# Designing a minibinder against a putative oxidoreductase from Pseudomonadota

Target sequence: MSDYQMFEVQVSQVEPLTEQVKRFTLVATDGKPLPAFTGGSHVIVQMSDGDNQYSNAYSLLSSPHDTSCYQIAVRLEENSRGGSRFLHQQVKVGDRLNDFNA

Starting binder sequence: SPLNLYLVEWEEDPSADSSLTADQRRRISRLAKKNQGYSPDEYVVVGIENVEQRGRRMRMFLVRTKDGRRRFAVFLPQ

In silico complex, binder last:
Amino acid sequence: MSDYQMFEVQVSQVEPLTEQVKRFTLVATDGKPLPAFTGGSHVIVQMSDGDNQYSNAYSLLSSPHDTSCYQIAVRLEENSRGGSRFLHQQVKVGDRLNDFNA
Amino acid sequence: SPLNLYLVEWEEDPSADSSLTADQRRRISRLAKKNQGYSPDEYVVVGIENVEQRGRRMRMFLVRTKDGRRRFAVFLPQ
């Protein structure tokens, strides 16, 4: 099948890894397993801040055999564009947050 | 807020950029600058995929910056 399908996730955890890098844990909004992936898989994350649309690609970091979540690492640099800044500055964790560092 | 995702295999097609129509290149250039801040000399289109978004057929253009540090997508209606 050549057509890709959109699916919805929510952020369940945000974890700083370095001063500039945060790891985001993503789970399906319906609580079901996420699509399986391979070592070369990326997710296109669509984001909107109302006026702008961002569709950034991030490599998946989580184990391919664990379909309960995806994990991505997002770097924010001084010259970063809106999408990575949006994730670092505006994305909220769901009700399972133990550590929050926006 | 929920995020919308597409799961893709990032396999680069060296013919993708040269296959763009003039209209596609112009529209991709505008969106890449507006939404990502990149001028056309800073990136290359490496894939073109058919997708469905909220019942509408779209083309998803996979884009990589020439320095290799960033990857993103641009969506245009079919």

All structures and outcomes described here are computational predictions from a structural model, plausible but not measured by experiment.

## 1. Asn35Leu and Gln36Glu

Both swaps lie in the binder's second helix. Asn35 packs against target Gln53 and hydrogen-bonds to its backbone, while Gln36 hydrogen-bonds to target Asn56.

The variant ranks far worse, and the starting sequence remains the working design. The model cannot place the variant with confidence. Leucine has no side-chain hydrogen-bonding group and glutamate replaces a donor with a negative charge, so either could disrupt this polar patch.

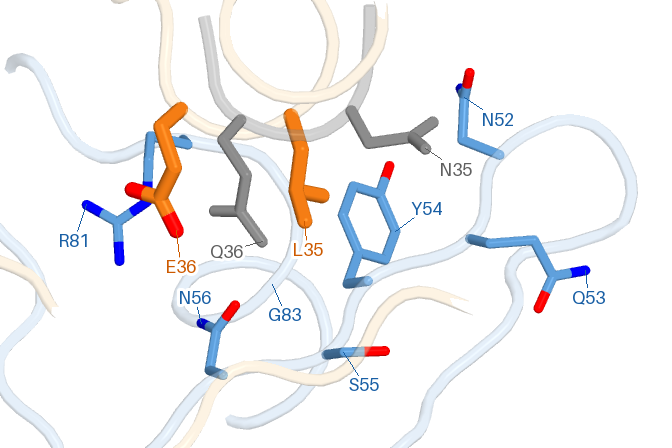
Asn35Leu and Gln36Glu laid onto the earlier pose near target Gln53 and Asn56, with old side chains gray, new ones orange and target residues blue. Throughout, dashed lines are the polar contacts of just the one model drawn; the discussion ignores those that don't recur across predictions.

## 2. Leu5Trp and Asn35His

Leu5, in the binder's first strand, pairs with the backbone of target Phe7 and packs among Phe7, Val9, Val43, Val45 and Tyr70. Its swap comes with another at Asn35, beside target Gln53.

Predicted affinity is about the same, and neither swap is kept. Trp5 retains most of the hydrophobic contacts, trading target Val45 for Leu97, though binder Leu3 loses its backbone bond to target Val9. His35 preserves the hydrogen bond to target Gln53, which may explain why it is accommodated.

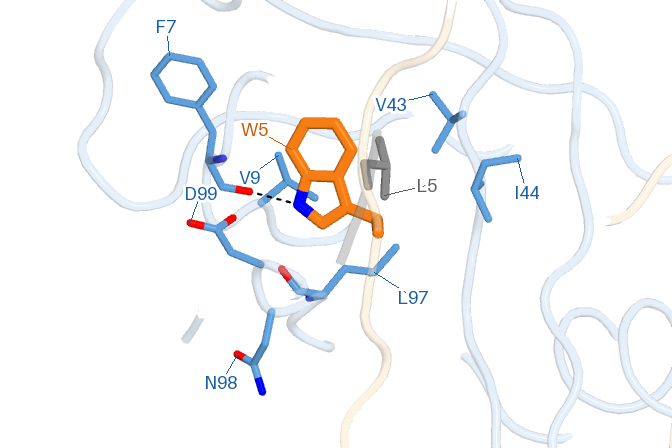
Leu5Trp beside target Phe7, Val9, Val43 and Leu97.

## 3. Phe72Tyr and Phe75Trp

These swaps enlarge two rings in the binder's fourth strand. Phe72 only grazes target residues 55 to 57, whereas Phe75 rests on target Ile44, Gln46 and Ser55.

The pair is predicted to be severely damaging and is dropped. No reliable complex emerges, so the cause is uncertain. Tryptophan might crowd the interface, or the new hydroxyl might disturb the binder's own packing.

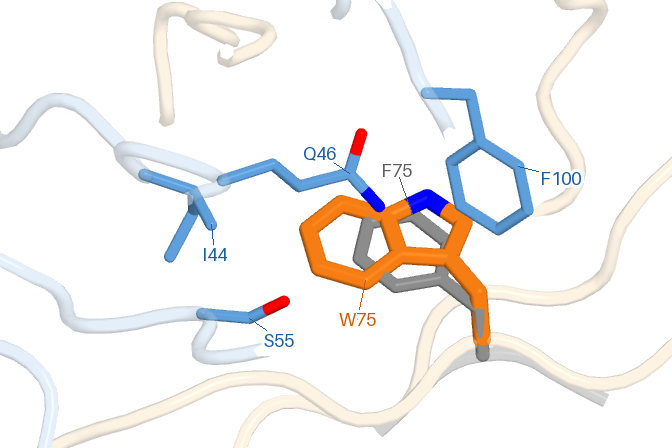
Phe75Trp beside target Ile44, Gln46 and Ser55.

## 4. Trp10Ile

Binder Trp10 sits in the loop after the first strand, against target His42 and Ala57.

Predicted affinity decreases, so tryptophan stays. Ile10 still touches His42 but misses Ala57, and binder Arg71 loses its packing and hydrogen bond with His42. The broad indole probably both covers this surface and helps position the arginine.

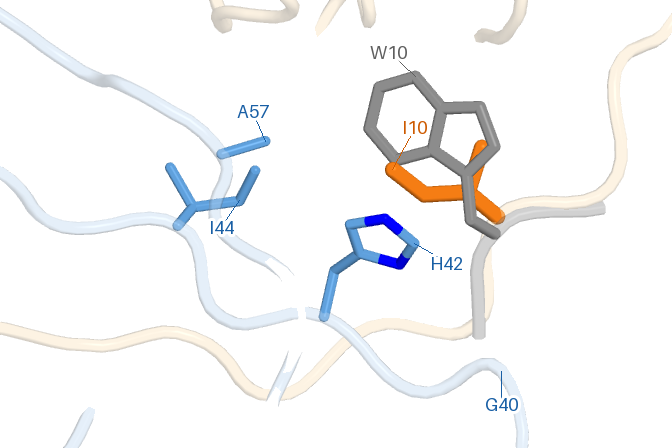
Trp10Ile beside target His42 and Ala57.

## 5. Glu9Val and Lys34Glu

Glu9, at the end of the binder's first strand, hydrogen-bonds to target Thr38 and Ser41. Lys34, in the second helix, brushes target Asp51 and Asn52.

The swaps are predicted to be tolerated, with no gain, and are not carried forward. Neither new side chain makes much contact, but binder Trp10 gains a backbone bond to target Gly40. The Glu9 hydrogen bonds may be worth little, or new backbone contacts may offset their loss.

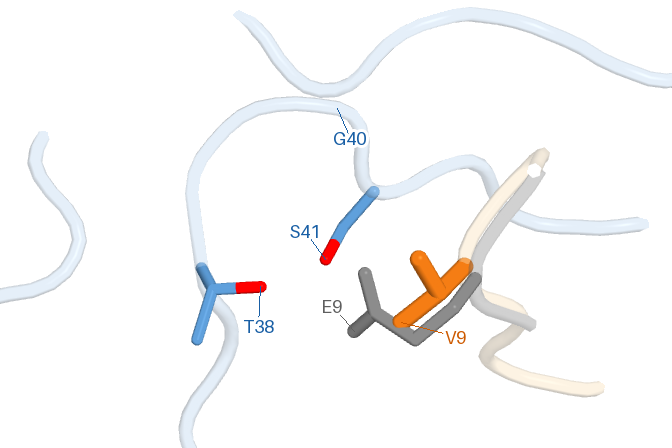
Glu9Val beside target Thr38, Gly40 and Ser41.

## 6. Tyr6Phe and Arg71Glu

Binder Tyr6 pairs with the backbone of target Ile44 and packs against Tyr4, Gln5, Met6, Ile44 and Gln46. Arg71, in the fourth strand, packs against and hydrogen-bonds to target His42, and pairs with the backbone of Ala57.

This variant is predicted to bind more weakly and is set aside. Phe6 keeps the tyrosine's contacts, but Glu71 retains only the backbone bond, and binder Val8 also loses its packing on His42. That makes the charge reversal the likelier cause.

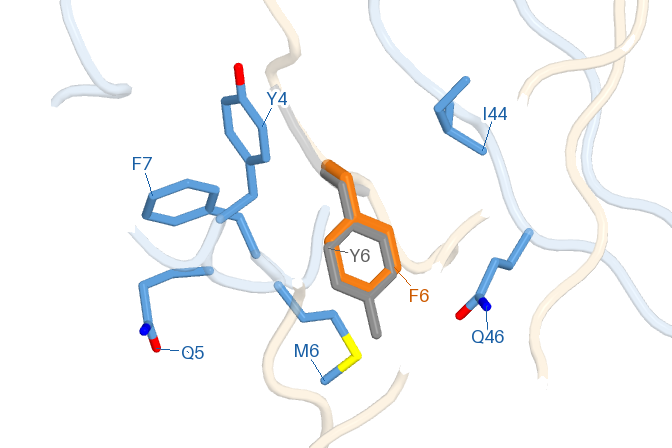
Tyr6Phe among target Tyr4, Gln5, Met6, Ile44 and Gln46.

## 7. Ala73Leu

Ala73, in the binder's fourth strand, packs against target Ile44 and pairs with the backbone of Ser55.

Leucine ranks far worse, and alanine remains. The model finds no convincing bound arrangement. Paired backbones lie close together, so there is probably room here for little more than a methyl group.

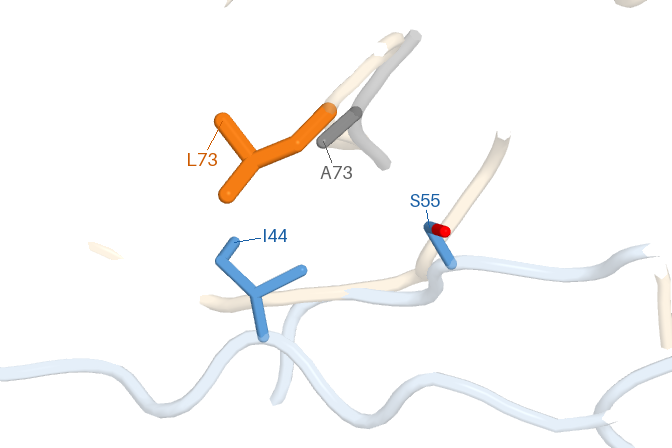
Ala73Leu laid onto the earlier pose beside target Ile44 and Ser55.

## 8. Tyr6Phe and Glu49Ala

Binder Tyr6, lying between target residues 4 to 6 and Ile44, again loses its hydroxyl. Glu49, which packs against target Tyr4 from the second strand, is shortened to alanine.

Predicted affinity increases, and this variant becomes the working design. Phe6 touches the same residues as before, while Ala49 contacts target Asp3 as well as Tyr4. Removing a negative charge near Asp3 may help, as may a less polar ring, but neither swap is tested alone.

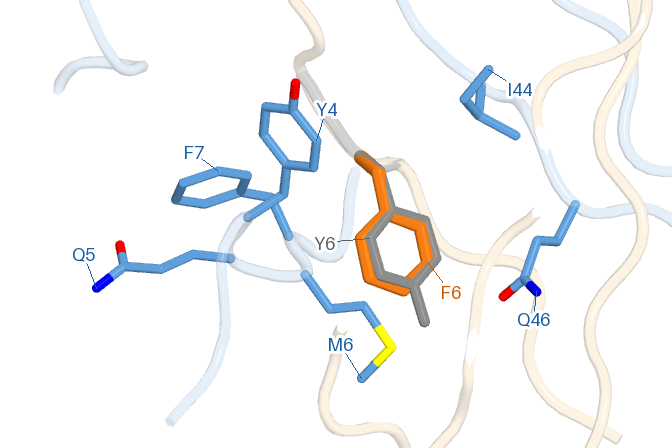
Tyr6Phe beside target Tyr4, Met6, Ile44 and Gln46.

## 9. Leu5Ile and Arg71Glu

In the working design, binder Leu5 packs against target Val9, Val43 and Tyr70, and binder Arg71 still engages target His42.

With both swapped, the design ranks worse, so neither is adopted. Ile5 stays in the hydrophobic patch, touching target Phe7, Val9, Val45 and Tyr70. Glu71 again lets go of His42. The same loss alongside a different partner swap strengthens the case for arginine.

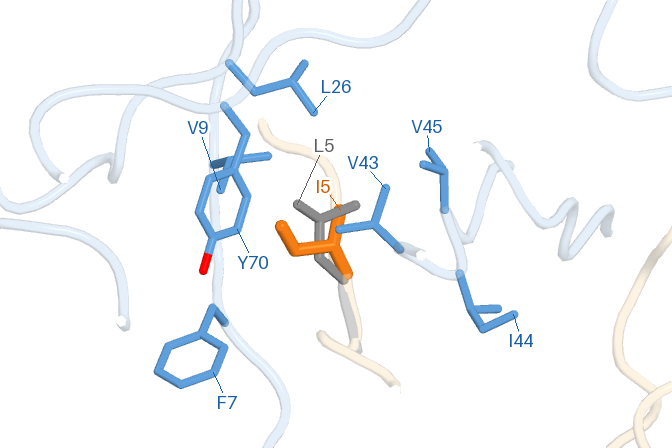
Leu5Ile among target Phe7, Val9, Val43, Val45 and Tyr70.

## 10. Leu5Val

This time binder Leu5, against target Val9, Val43 and Tyr70, changes alone.

Valine is predicted to bind more tightly and joins Phe6 and Ala49 in the working design. It keeps the backbone bond to target Phe7 and packs against Phe7, Val9 and Val45. Since the earlier tryptophan variant was neutral, space is unlikely to be the issue. Valine's preference for β-strands may instead steady the pairing. Isoleucine shares that preference, but Arg71Glu could have masked any benefit.

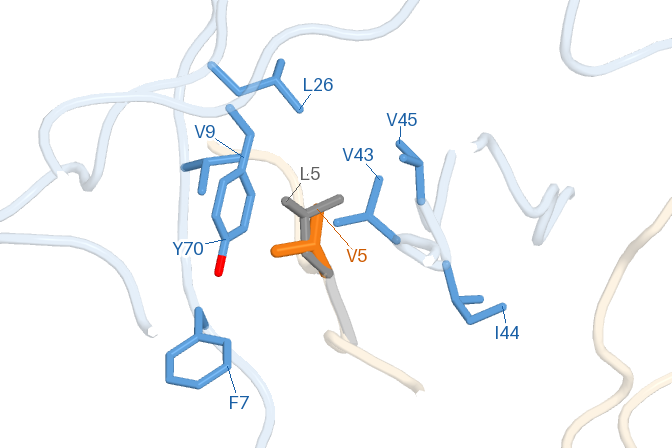
Leu5Val among target Phe7, Val9, Val43 and Val45.

## 11. Phe6Tyr and Ala73Val

One swap restores the hydroxyl to binder Phe6, which lies against target Tyr4, Gln5, Met6 and Ile44. The other enlarges binder Ala73, which also touches Ile44.

Predicted affinity decreases sharply, and the working design stands. Tyr6 adds contact with target Gln46 and Val73 with Ser55, while binder Asn4, Leu7 and Glu9 each lose some packing. Given the result with Leu73, crowding by valine is a plausible cause, although the tyrosine may contribute.

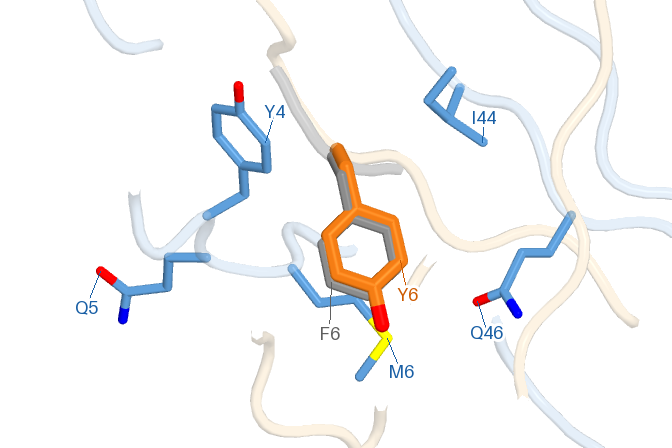
Phe6Tyr beside target Tyr4, Met6, Ile44 and Gln46.

## 12. Pro2Lys and Trp10Phe

Pro2, near the binder's N-terminus, touches target Thr29. Binder Trp10 covers target His42 and Ala57.

The variant ranks worse and is discarded. Lys2 reaches target Glu8 as well as Thr29, but Phe10 makes no lasting contact, and binder Arg71 again separates from His42. This echoes Trp10Ile and suggests that even an aromatic ring falls short if it is smaller than indole.

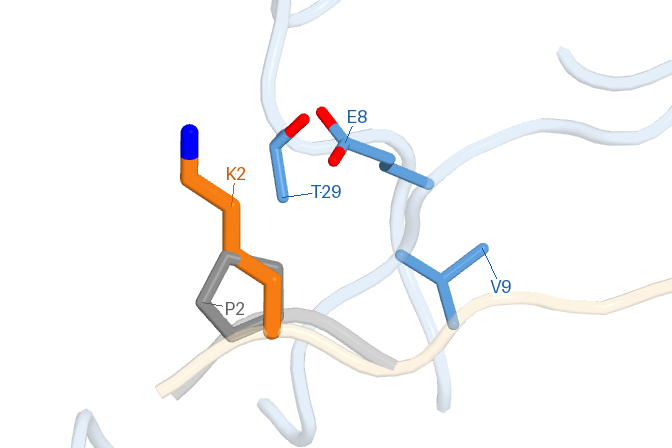
Pro2Lys beside target Glu8 and Thr29.

## 13. Asn50Tyr and Phe75Leu

Asn50, in the binder's second strand, skims the target's first four residues. Binder Phe75 packs against target Ile44, Gln46 and Ser55.

The ranking hardly moves, and the working design is unchanged. Tyr50 packs against target Met1 and forms backbone bonds with Ser2 and Tyr4, whereas Leu75 makes only glancing contact. A gain at one site may be cancelling a loss at the other.

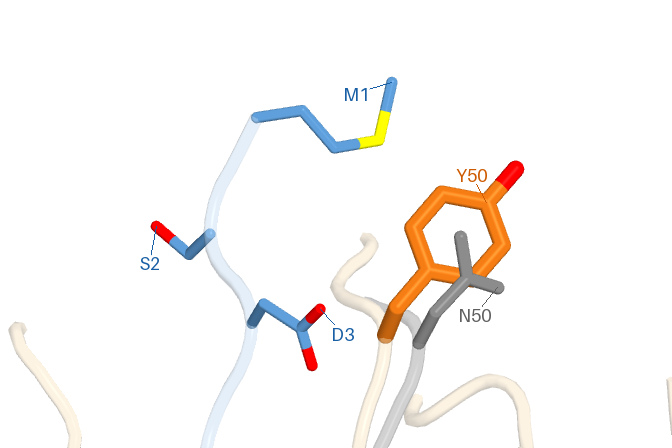
Asn50Tyr beside target Met1, Ser2 and Asp3.

## 14. Asn4Lys and Val51Ile

Asn4, in the binder's first strand, packs against target Met6 and Gln46 and pairs with the Gln46 backbone. Val51, in the second strand, touches target Tyr4.

Together the swaps are predicted to weaken binding, and both are left behind. Lys4 keeps the backbone bond but no longer packs against Gln46, and binder Gln53 comes away from target Met6. Ile51 still touches Tyr4. The long, charged lysine may unsettle this corner, though its effect is not isolated.

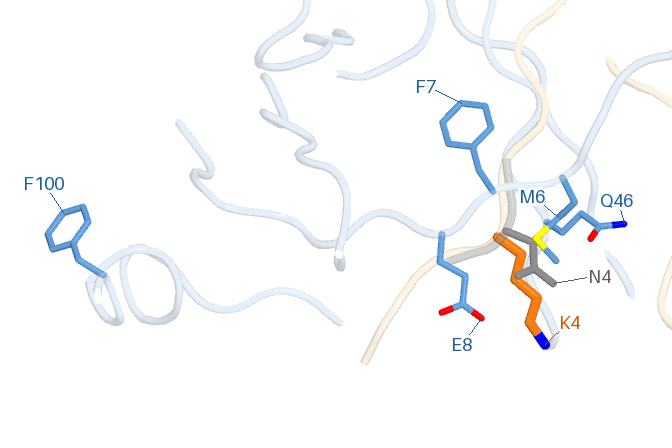
Asn4Lys beside target Met6 and Gln46.

## 15. Phe6Met and Arg56Ile

Binder Phe6 contacts target Tyr4, Gln5, Met6 and Ile44. Arg56, in the third strand, has no consistent contact with the target.

Predicted affinity decreases, so both original residues stay. The methionine loses target Gln5, and binder Phe75 loses Ile44, suggesting that a flat ring supports the packing better than a flexible chain. Ile56 also stays clear of the target, but could affect the binder's fold.

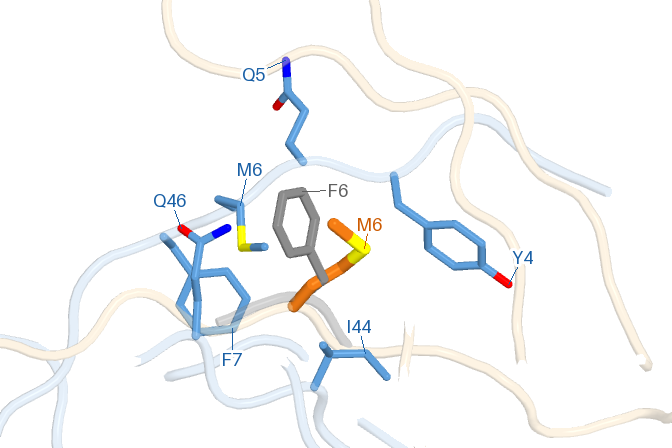
Phe6Met among target Tyr4, Gln5, Met6 and Ile44.

## 16. Gln53Met and Arg54His

Binder Gln53, in the second strand, packs against target Met6 and hydrogen-bonds to Gln46. Arg54, in the following loop, just reaches target Asn101.

This pair ranks about level with the working design and is not adopted. Met53 loses the hydrogen bond and most of the contact, while His54 takes up packing against target Met6, perhaps compensating.

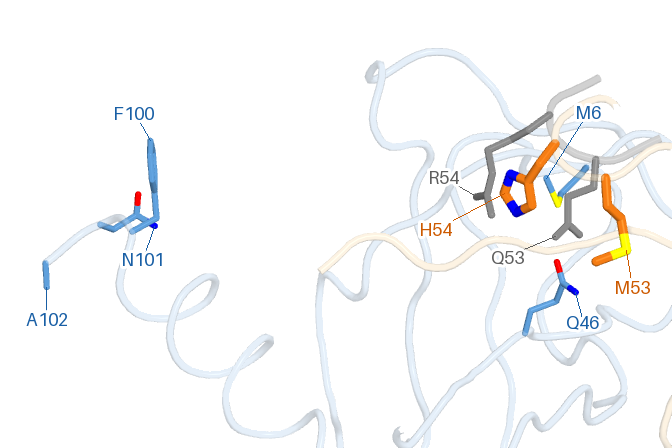
Gln53Met and Arg54His near target Met6, Gln46 and Asn101.

## 17. Glu52Val

Glu52, in the binder's second strand, lightly touches target Tyr4 and Met6.

The swap is predicted to be damaging, and glutamate is retained. Yet Val52 and binder Asn50 both gain backbone bonds to target Tyr4, and binder Arg57 forms a salt bridge with target Asp3. These contacts do not explain the decline.

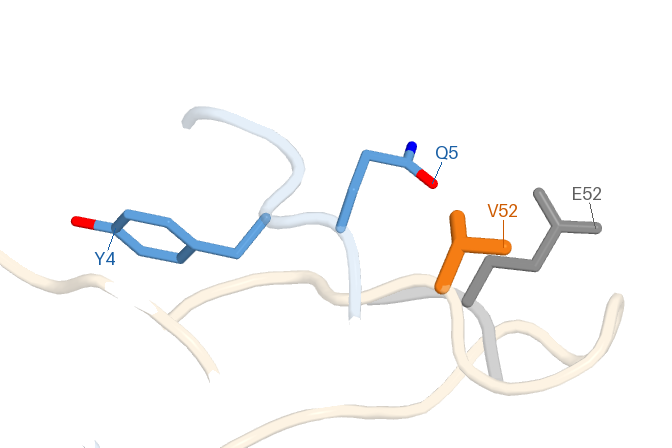
Glu52Val beside target Tyr4 and Gln5.

## The final design

The best design is variant 10, carrying Leu5Val, Tyr6Phe and Glu49Ala. It ranks far better than the start, and its interface is modelled with confidence.

Final binder sequence: SPLNVFLVEWEEDPSADSSLTADQRRRISRLAKKNQGYSPDEYVVVGIANVEQRGRRMRMFLVRTKDGRRRFAVFLPQ

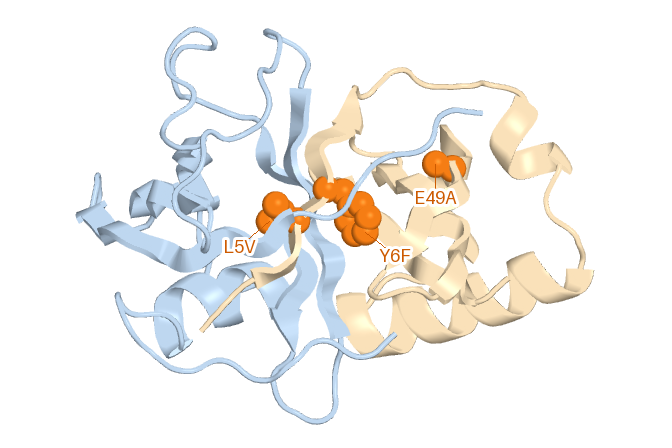
The final complex, with the target pale blue, the binder pale orange and the side chains that differ from the start as orange spheres.

## What this target wants from a binder

The predictions favor an interface built on backbone pairing: binder residues 3 to 8 join target Phe7, Val9 and the His42 to Gln46 strand, while residues 71 and 73 join target Ala57 and Ser55.

Along the first strand, they favor valine at position 5, facing target Phe7, Val9 and Val45, and a ring at position 6, against target Tyr4, Met6 and Ile44. The preference for Phe6 is established only together with the small, uncharged Ala49 near target Asp3. Around target His42, the model prefers binder Trp10 and Arg71 together, and over target Ile44 it prefers alanine at position 73. Binder positions 35 and 36 appear to suit hydrogen-bond donors facing target Gln53 and Asn56.

The clearest things to avoid are more bulk at position 73, a smaller residue at 10 and valine at 52. Evidence from paired swaps also argues against glutamate at 71, Leu35 with Glu36, and Tyr72 with Trp75. Extra contacts alone, especially along the target's N-terminus, do not reliably raise predicted affinity.